Minibinder variants against a helix-turn-helix protein from Eubacteriales

The binder covered a surface formed by short helical stretches and their neighbouring loops on a helix-turn-helix protein from Eubacteriales. Methionine, valine, leucine and phenylalanine gave this surface a nonpolar centre, bordered by acidic side chains and the start of the target chain. All structures and binding outcomes here were computed, and none was measured.

Target sequence: MKMRLKACRVQAGMLIKDVAQAIGVSEMTVINWEKGISSPEMVLGLKLSLLYKIPLEYMDFTKEGNKDRRKLA

Starting binder, 90 residues: PATEAEADAAVDRLLEALRGVVRLDPEVGRIMLRAVERARRAPDDRFSNFVRWLRENLRRMRRRASGGDRGAYDRAIRAAREAVEVRERR

Co-folded model of the target and the binder:
Amino acid sequence: MKMRLKACRVQAGMLIKDVAQAIGVSEMTVINWEKGISSPEMVLGLKLSLLYKIPLEYMDFTKEGNKDRRKLA
Amino acid sequence: PATEAEADAAVDRLLEALRGVVRLDPEVGRIMLRAVERARRAPDDRFSNFVRWLRENLRRMRRRASGGDRGAYDRAIRAAREAVEVRERR
């Protein structure tokens, strides 16, 4: 089972602002990734993997995999 | 149905195609190569989902590339699709 990006962040014990600061993106960018509105490019995905200490292939970077089903309408 | 050997061969072809991407974009290409090497040992669903994301990244790079460079990206995109298809037929 692949881990959604929000789950990865919570497991790593980080706030959205912590991630945004560490990666060099806006908080809104992190929010959009976690909602499946957008997907990080490969370099940013690698940075998330290193930050969260979760192997890249265990994480789900796809928009479909990160969408919270009915909540986003 | 596909065998383990056929699945491995498809991944080897993907890795070879990604060497073409490395020549055009060394940073992203090397990330892709290393990630595919790790993902090939993962369960099929994890591998497939990762390679789908990798294909989307290749498509973005292809769209930005000059016409002369698009062939390398097209070969990698095709190899990635084949690697998933072979794995899913096991």

The binder presented its second and third helices to the target. From helix 2, V28, I31 and M32 gathered around target M42, and R38 formed a salt bridge with target E57. From helix 3, W53, L54 and N57 also met target M42. Binder R46 and N49 lay at one end of the interface, and R60 and R64 reached target E41 at the other. Each variant was built on the running best and compared with it.

The predicted outcome of W53T was a large loss of binding. In helix 3, the tryptophan had hydrogen-bonded to target S39 and the P40 backbone while resting against M42, G45, L56 and F61. The threonine variant had no reliable docked arrangement. Such a short side chain probably could not span the distance to these residues.

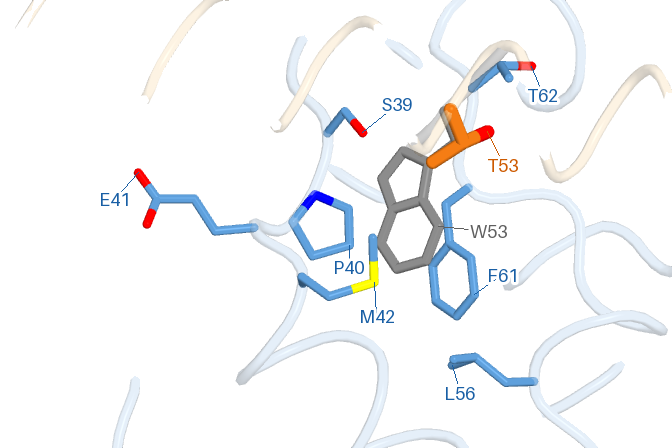
W53T laid onto the earlier pose near target S39, P40, M42 and F61, with the old side chain gray, the new one orange and target residues blue. Here and below, any dashes link polar atoms that lie close in one sampled model; some don't hold up in repeat predictions, and the text doesn't count them.

For F50Y, also in helix 3, predicted affinity fell far below the running best. The phenylalanine had only grazed target L56 and E57, yet with tyrosine the complex could not be modelled with confidence. Those light contacts did not explain the size of the loss, though there may have been no room or partner for a hydroxyl.

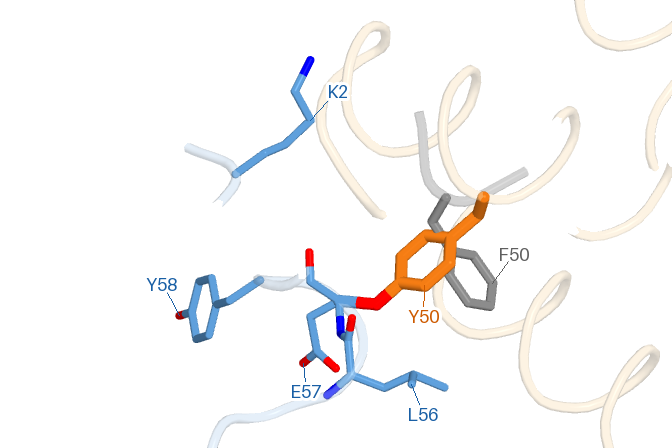
F50Y with target K2, L56, E57 and Y58.

When N57Q was introduced, modelled binding weakened sharply. Binder N57 had lain against target E41 and M42 and hydrogen-bonded to the M42 backbone, whereas the glutamine variant found no dependable placement. Glutamine keeps the amide but adds a methylene, which suggested that the bond depended on exact reach.

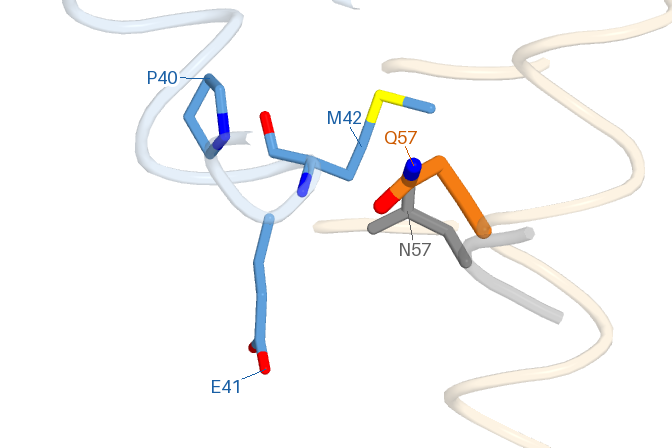
N57Q with target P40, E41 and M42.

With W53Y, predicted binding improved. Tyrosine kept the hydrogen bond to the target P40 backbone and the packing on M42 and F61, while giving up the contacts with S39, G45 and L56. Binder F50 now also reached target M42. The slimmer ring may have let its neighbour settle closer while still providing an aromatic face and a hydrogen-bond donor. This variant became the running best.

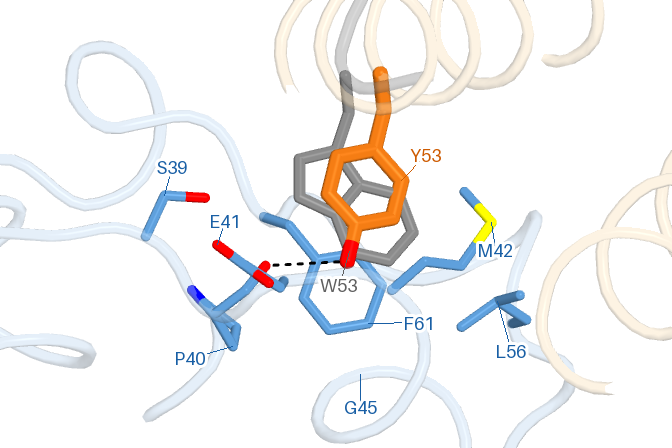
W53Y with target S39, P40, M42, G45, L56 and F61.

The computed outcome of F50H with N57W was a large drop in binding. Binder F50 had been packed against target M42 and L56, and N57 had bonded to the M42 backbone. No convincing complex remained. A polar ring in a greasy site and a bulky indole in place of a small amide were both plausible causes, and their effects could not be separated.

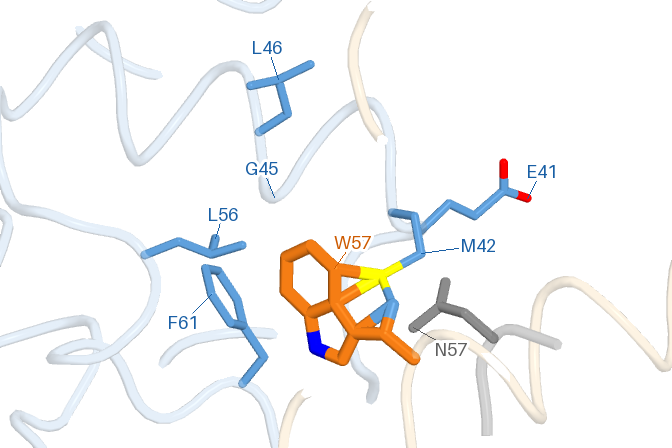
N57W with target E41, M42, G45, L46, L56 and F61.

For N49H with Y53F, expected affinity was greatly diminished. Binder N49 had rested on target K2, and Y53 had joined ring packing to a backbone hydrogen bond. The variant could not be docked reliably. Phenylalanine lacks the hydroxyl needed for that bond, but the histidine could also have been responsible.

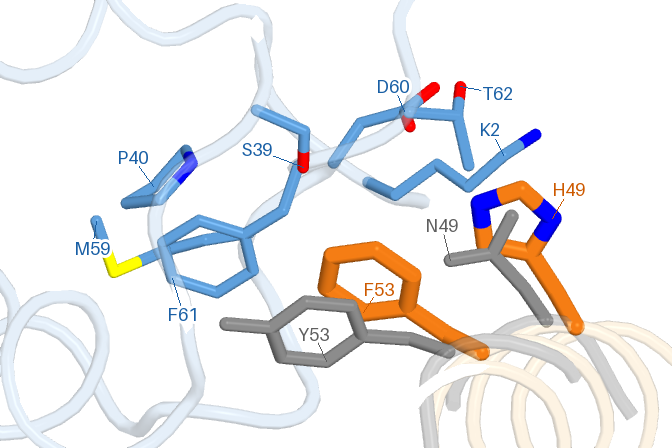
Y53F and N49H laid onto the earlier pose near target K2, P40, D60 and F61.

When R38G was introduced in helix 2, predicted binding weakened. The arginine had lain along target E57 and formed a salt bridge with it, while glycine hardly made contact. Losing the charge pair was the likely cost, perhaps compounded by glycine's low helix propensity.

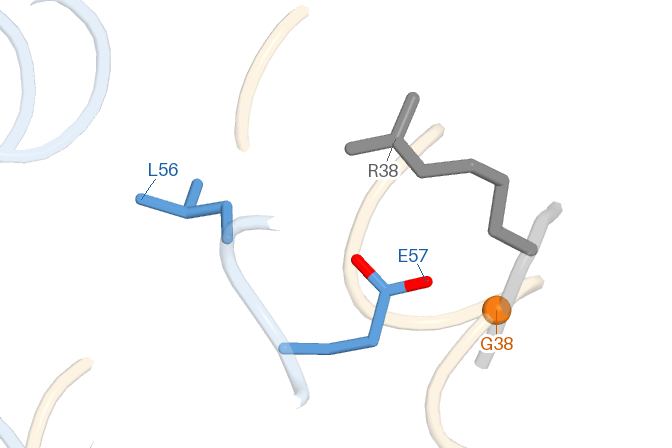
R38G with target L56 and E57.

With F50Y, this time alongside Y53, modelled binding weakened greatly. The phenylalanine had been nestled against target M42 and L56, and the tyrosine variant again lacked a trustworthy pose. The same result in both backgrounds suggested that this site needed a wholly nonpolar ring.

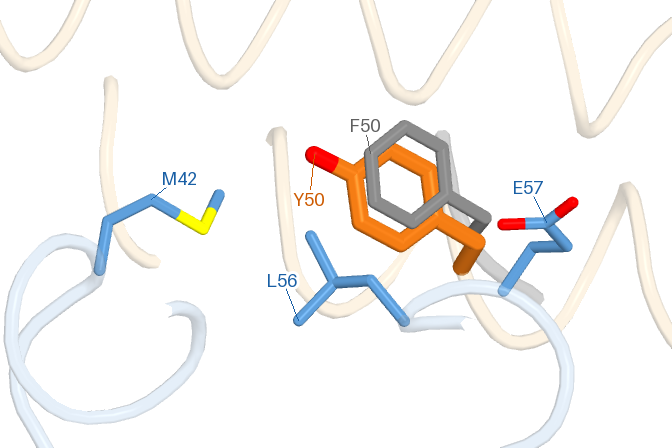
F50Y with target M42, L56 and E57.

The predicted outcome of R46N with Y53L was a severe loss of binding. Binder R46 had stretched across target E57 and Y58, and Y53 had engaged P40, M42 and F61. No credible arrangement was found for the variant. Asparagine removed length and charge, and leucine removed both ring and donor, so either might have been to blame.

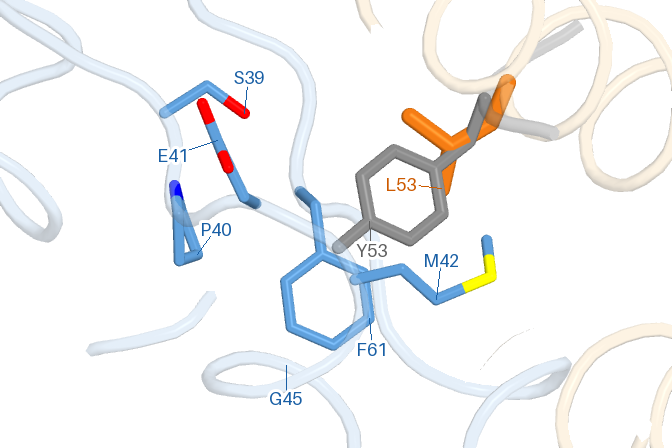
Y53L laid onto the earlier pose near target P40, M42 and F61.

For N57I, computed affinity fell far short of the running best, and the binder's position on the target became uncertain. Isoleucine is close to asparagine in size, but its side chain cannot hydrogen-bond to the target M42 backbone. Nonpolar packing apparently could not stand in for that bond.

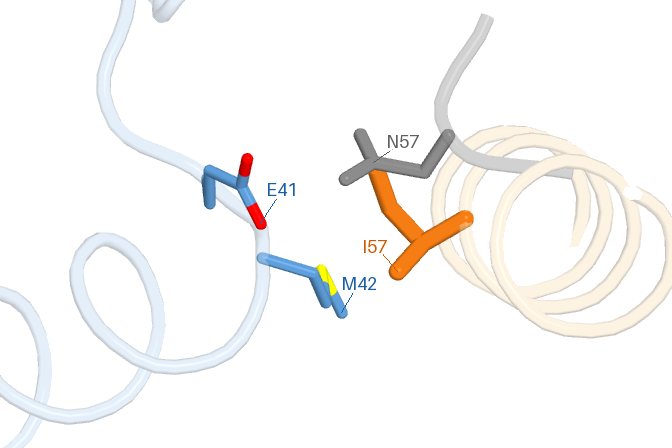
N57I with target E41 and M42.

When V28T was introduced in helix 2, predicted binding improved. Valine had only brushed target M42 and V43 in the running best, whereas threonine packed against M42. The two side chains have nearly the same shape, and a hydroxyl may have suited this edge of the nonpolar patch, although no new hydrogen bond appeared. T28 was carried forward with Y53.

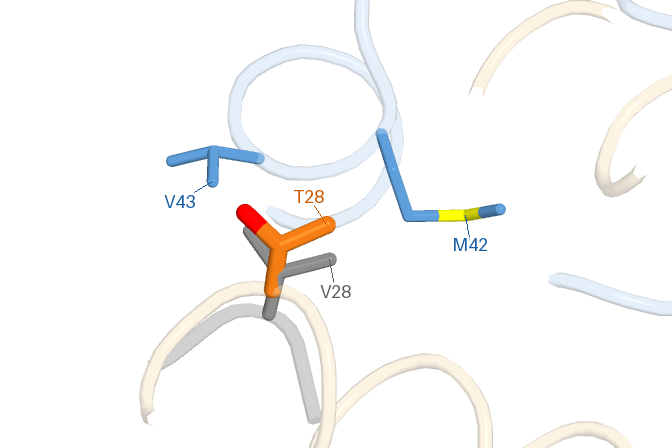
V28T with target M42 and V43.

With A35E, also in helix 2, expected binding weakened greatly. The alanine had scarcely reached target L56. Glutamate packed against it but brought a negative charge close to target E57. Binder R46 gained a hydrogen bond to target Y58, and Y53 reached L56. However, binder T28 lost its packing on M42, R38 its packing on E57, and N49 the hydrogen bond it had been making to D60. Charge repulsion and added bulk probably shifted the interface.

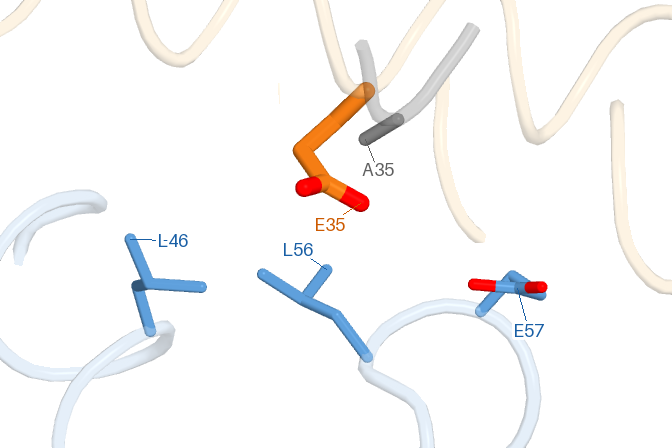
A35E with target L46, L56 and E57.

The computed outcome of A7V with V11A was a gain in binding. Both positions lay in helix 1, and neither made lasting contact with the target before or after. Binder F50 gained packing on target E57. Exchanging the larger and smaller side chains may have adjusted the binder's own packing, but the contacts did not establish a cause, and neither replacement could be credited alone. Both joined the running best.

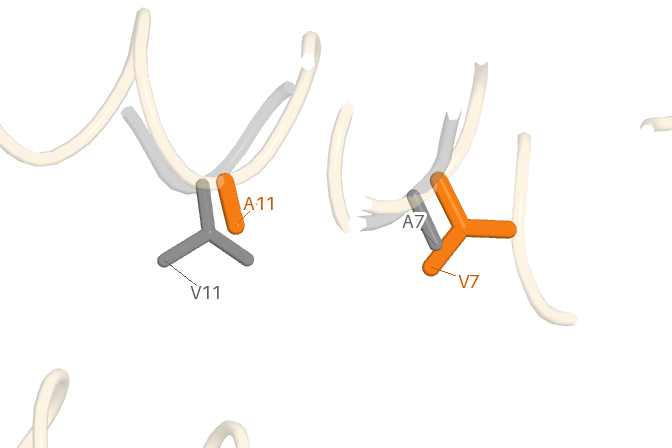
A7V and V11A, with no target residue close enough to be drawn.

For Y53N, predicted affinity was greatly diminished. In the running best, the tyrosine hydrogen-bonded to the backbone of both target P40 and E41 while packing on M42 and F61. The asparagine variant had no well-defined pose. Its amide could donate a hydrogen bond, but probably lacked the reach and surface of the ring.

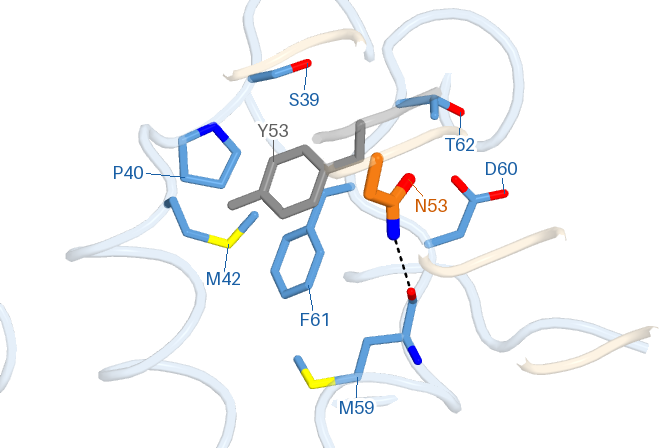
Y53N with target S39, P40, M42 and F61.

When Y53T was introduced, modelled binding weakened drastically, and no reliable complex formed. As when it replaced tryptophan, threonine seemed too small. A hydroxyl held so near the binder's helix was unlikely to reach the target P40 and E41 backbone.

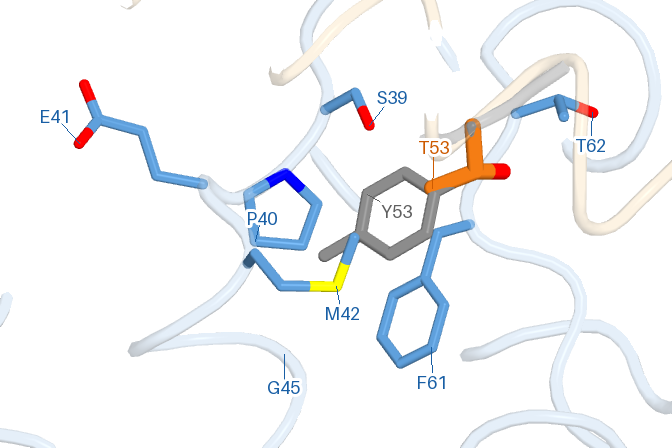
Y53T laid onto the earlier pose near target P40, E41, M42 and F61.

With Y53E and N57V together, predicted binding fell steeply and the docking was unresolved. Both original side chains had bonded to the target backbone along P40 to M42. A charged glutamate cannot donate such a bond and would face an acidic neighbourhood, while valine has no polar group. The loss could not be assigned to either alone.

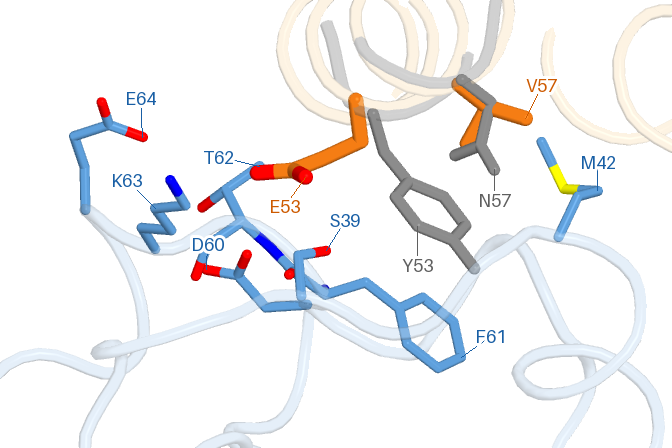
Y53E and N57V laid onto the earlier pose near target S39, M42, D60 and F61.

The expected outcome of N57H was a large loss of binding. The asparagine's fit against target E41 and M42 gave way to a complex that could not be placed with confidence. Histidine can form hydrogen bonds, but its ring presumably had the wrong size or geometry for the M42 backbone.

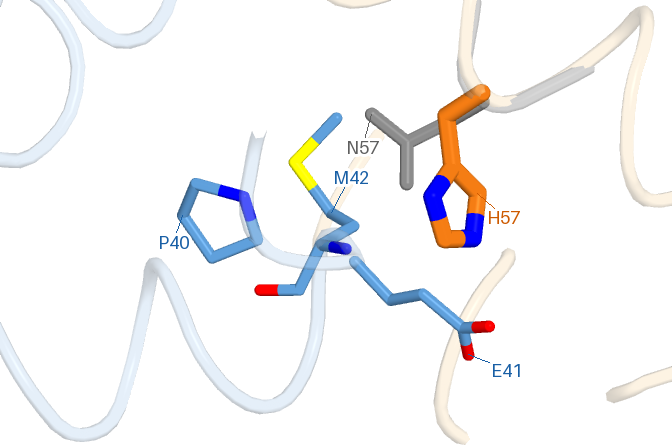
N57H laid onto the earlier pose near target P40, E41 and M42.

For R46Y with R64N, computed affinity dropped below the running best. Tyrosine at binder position 46 kept the contact with target Y58, left E57, packed on M1 and K2, and hydrogen-bonded to the M1 backbone. Asparagine at position 64 lost the salt bridge to target E41 and made no lasting contact. The new interactions apparently did not repay the removal of positive charge beside the target's glutamates, though each replacement's share was unknown.

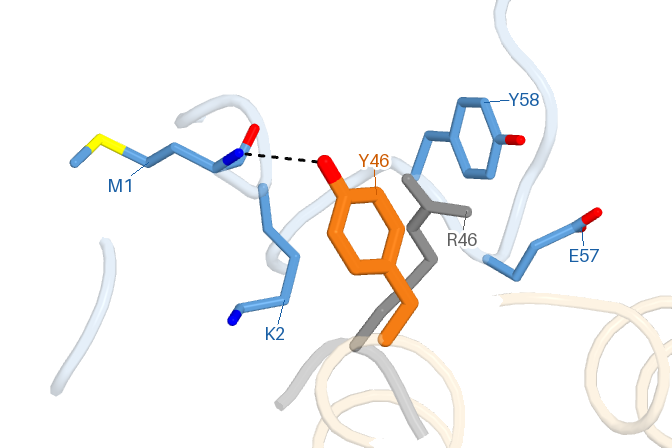
R46Y with target M1, K2, E57 and Y58.

When Y53R was introduced, predicted binding weakened greatly, leaving no dependable pose. Arginine has length and hydrogen-bond donors, but a flexible, charged chain was probably a poor substitute for an aromatic ring against target M42 and F61.

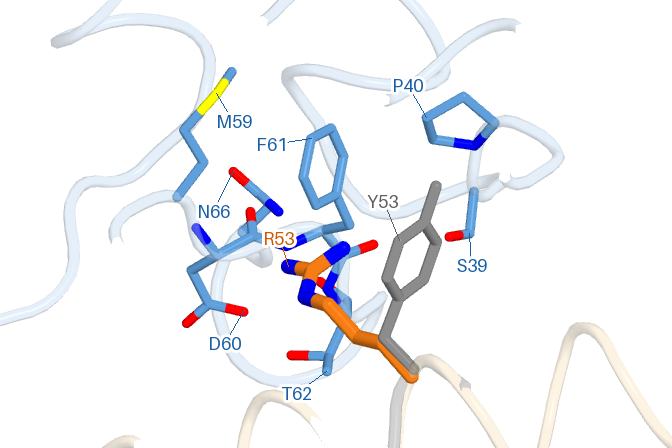
Y53R with target S39, P40, D60 and F61.

The best design overall carried A7V, V11A, V28T and W53Y. It was predicted to bind far better than the starting binder, with a confidently modelled interface.

Final binder: PATEAEVDAAADRLLEALRGVVRLDPETGRIMLRAVERARRAPDDRFSNFVRYLRENLRRMRRRASGGDRGAYDRAIRAAREAVEVRERR

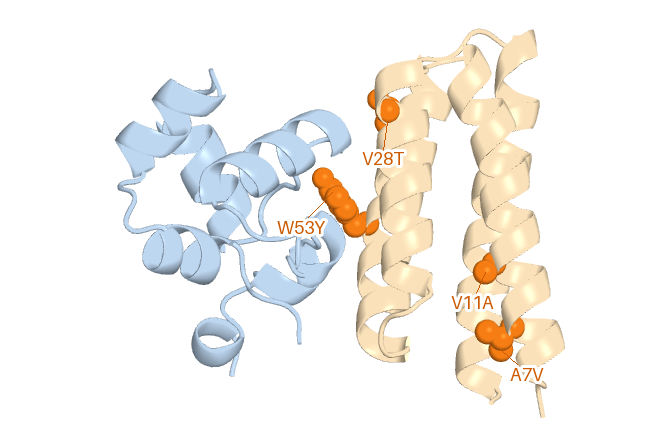
The whole final complex, with the target pale blue, the binder pale orange and side chains that differ from the start as orange spheres.

The predictions favored a binder that enclosed target M42, here with T28, I31, M32, F50, Y53, L54 and N57, while I31 also covered target V43 and L46. Three positions in helix 3 appeared especially demanding. Position 53 favored an aromatic ring with a donor for the target backbone around P40, tyrosine ahead of tryptophan. Position 50 favored phenylalanine against target M42 and L56. Position 57 favored asparagine, whose short amide reached the M42 backbone. Around this centre, the preferred design kept R38 and R46 beside target E57, R60 and R64 beside target E41, and N49 bonded to target D60. Threonine was favored over valine at position 28, and the V7 and A11 pair helped without touching the target.

The predictions argued against small or charged side chains at binder position 53, a polar ring at 50, and longer, bulkier or nonpolar substitutes at 57. They also disfavored glutamate at binder position 35, close to target E57, and the variants that removed arginines facing the target's acidic rim.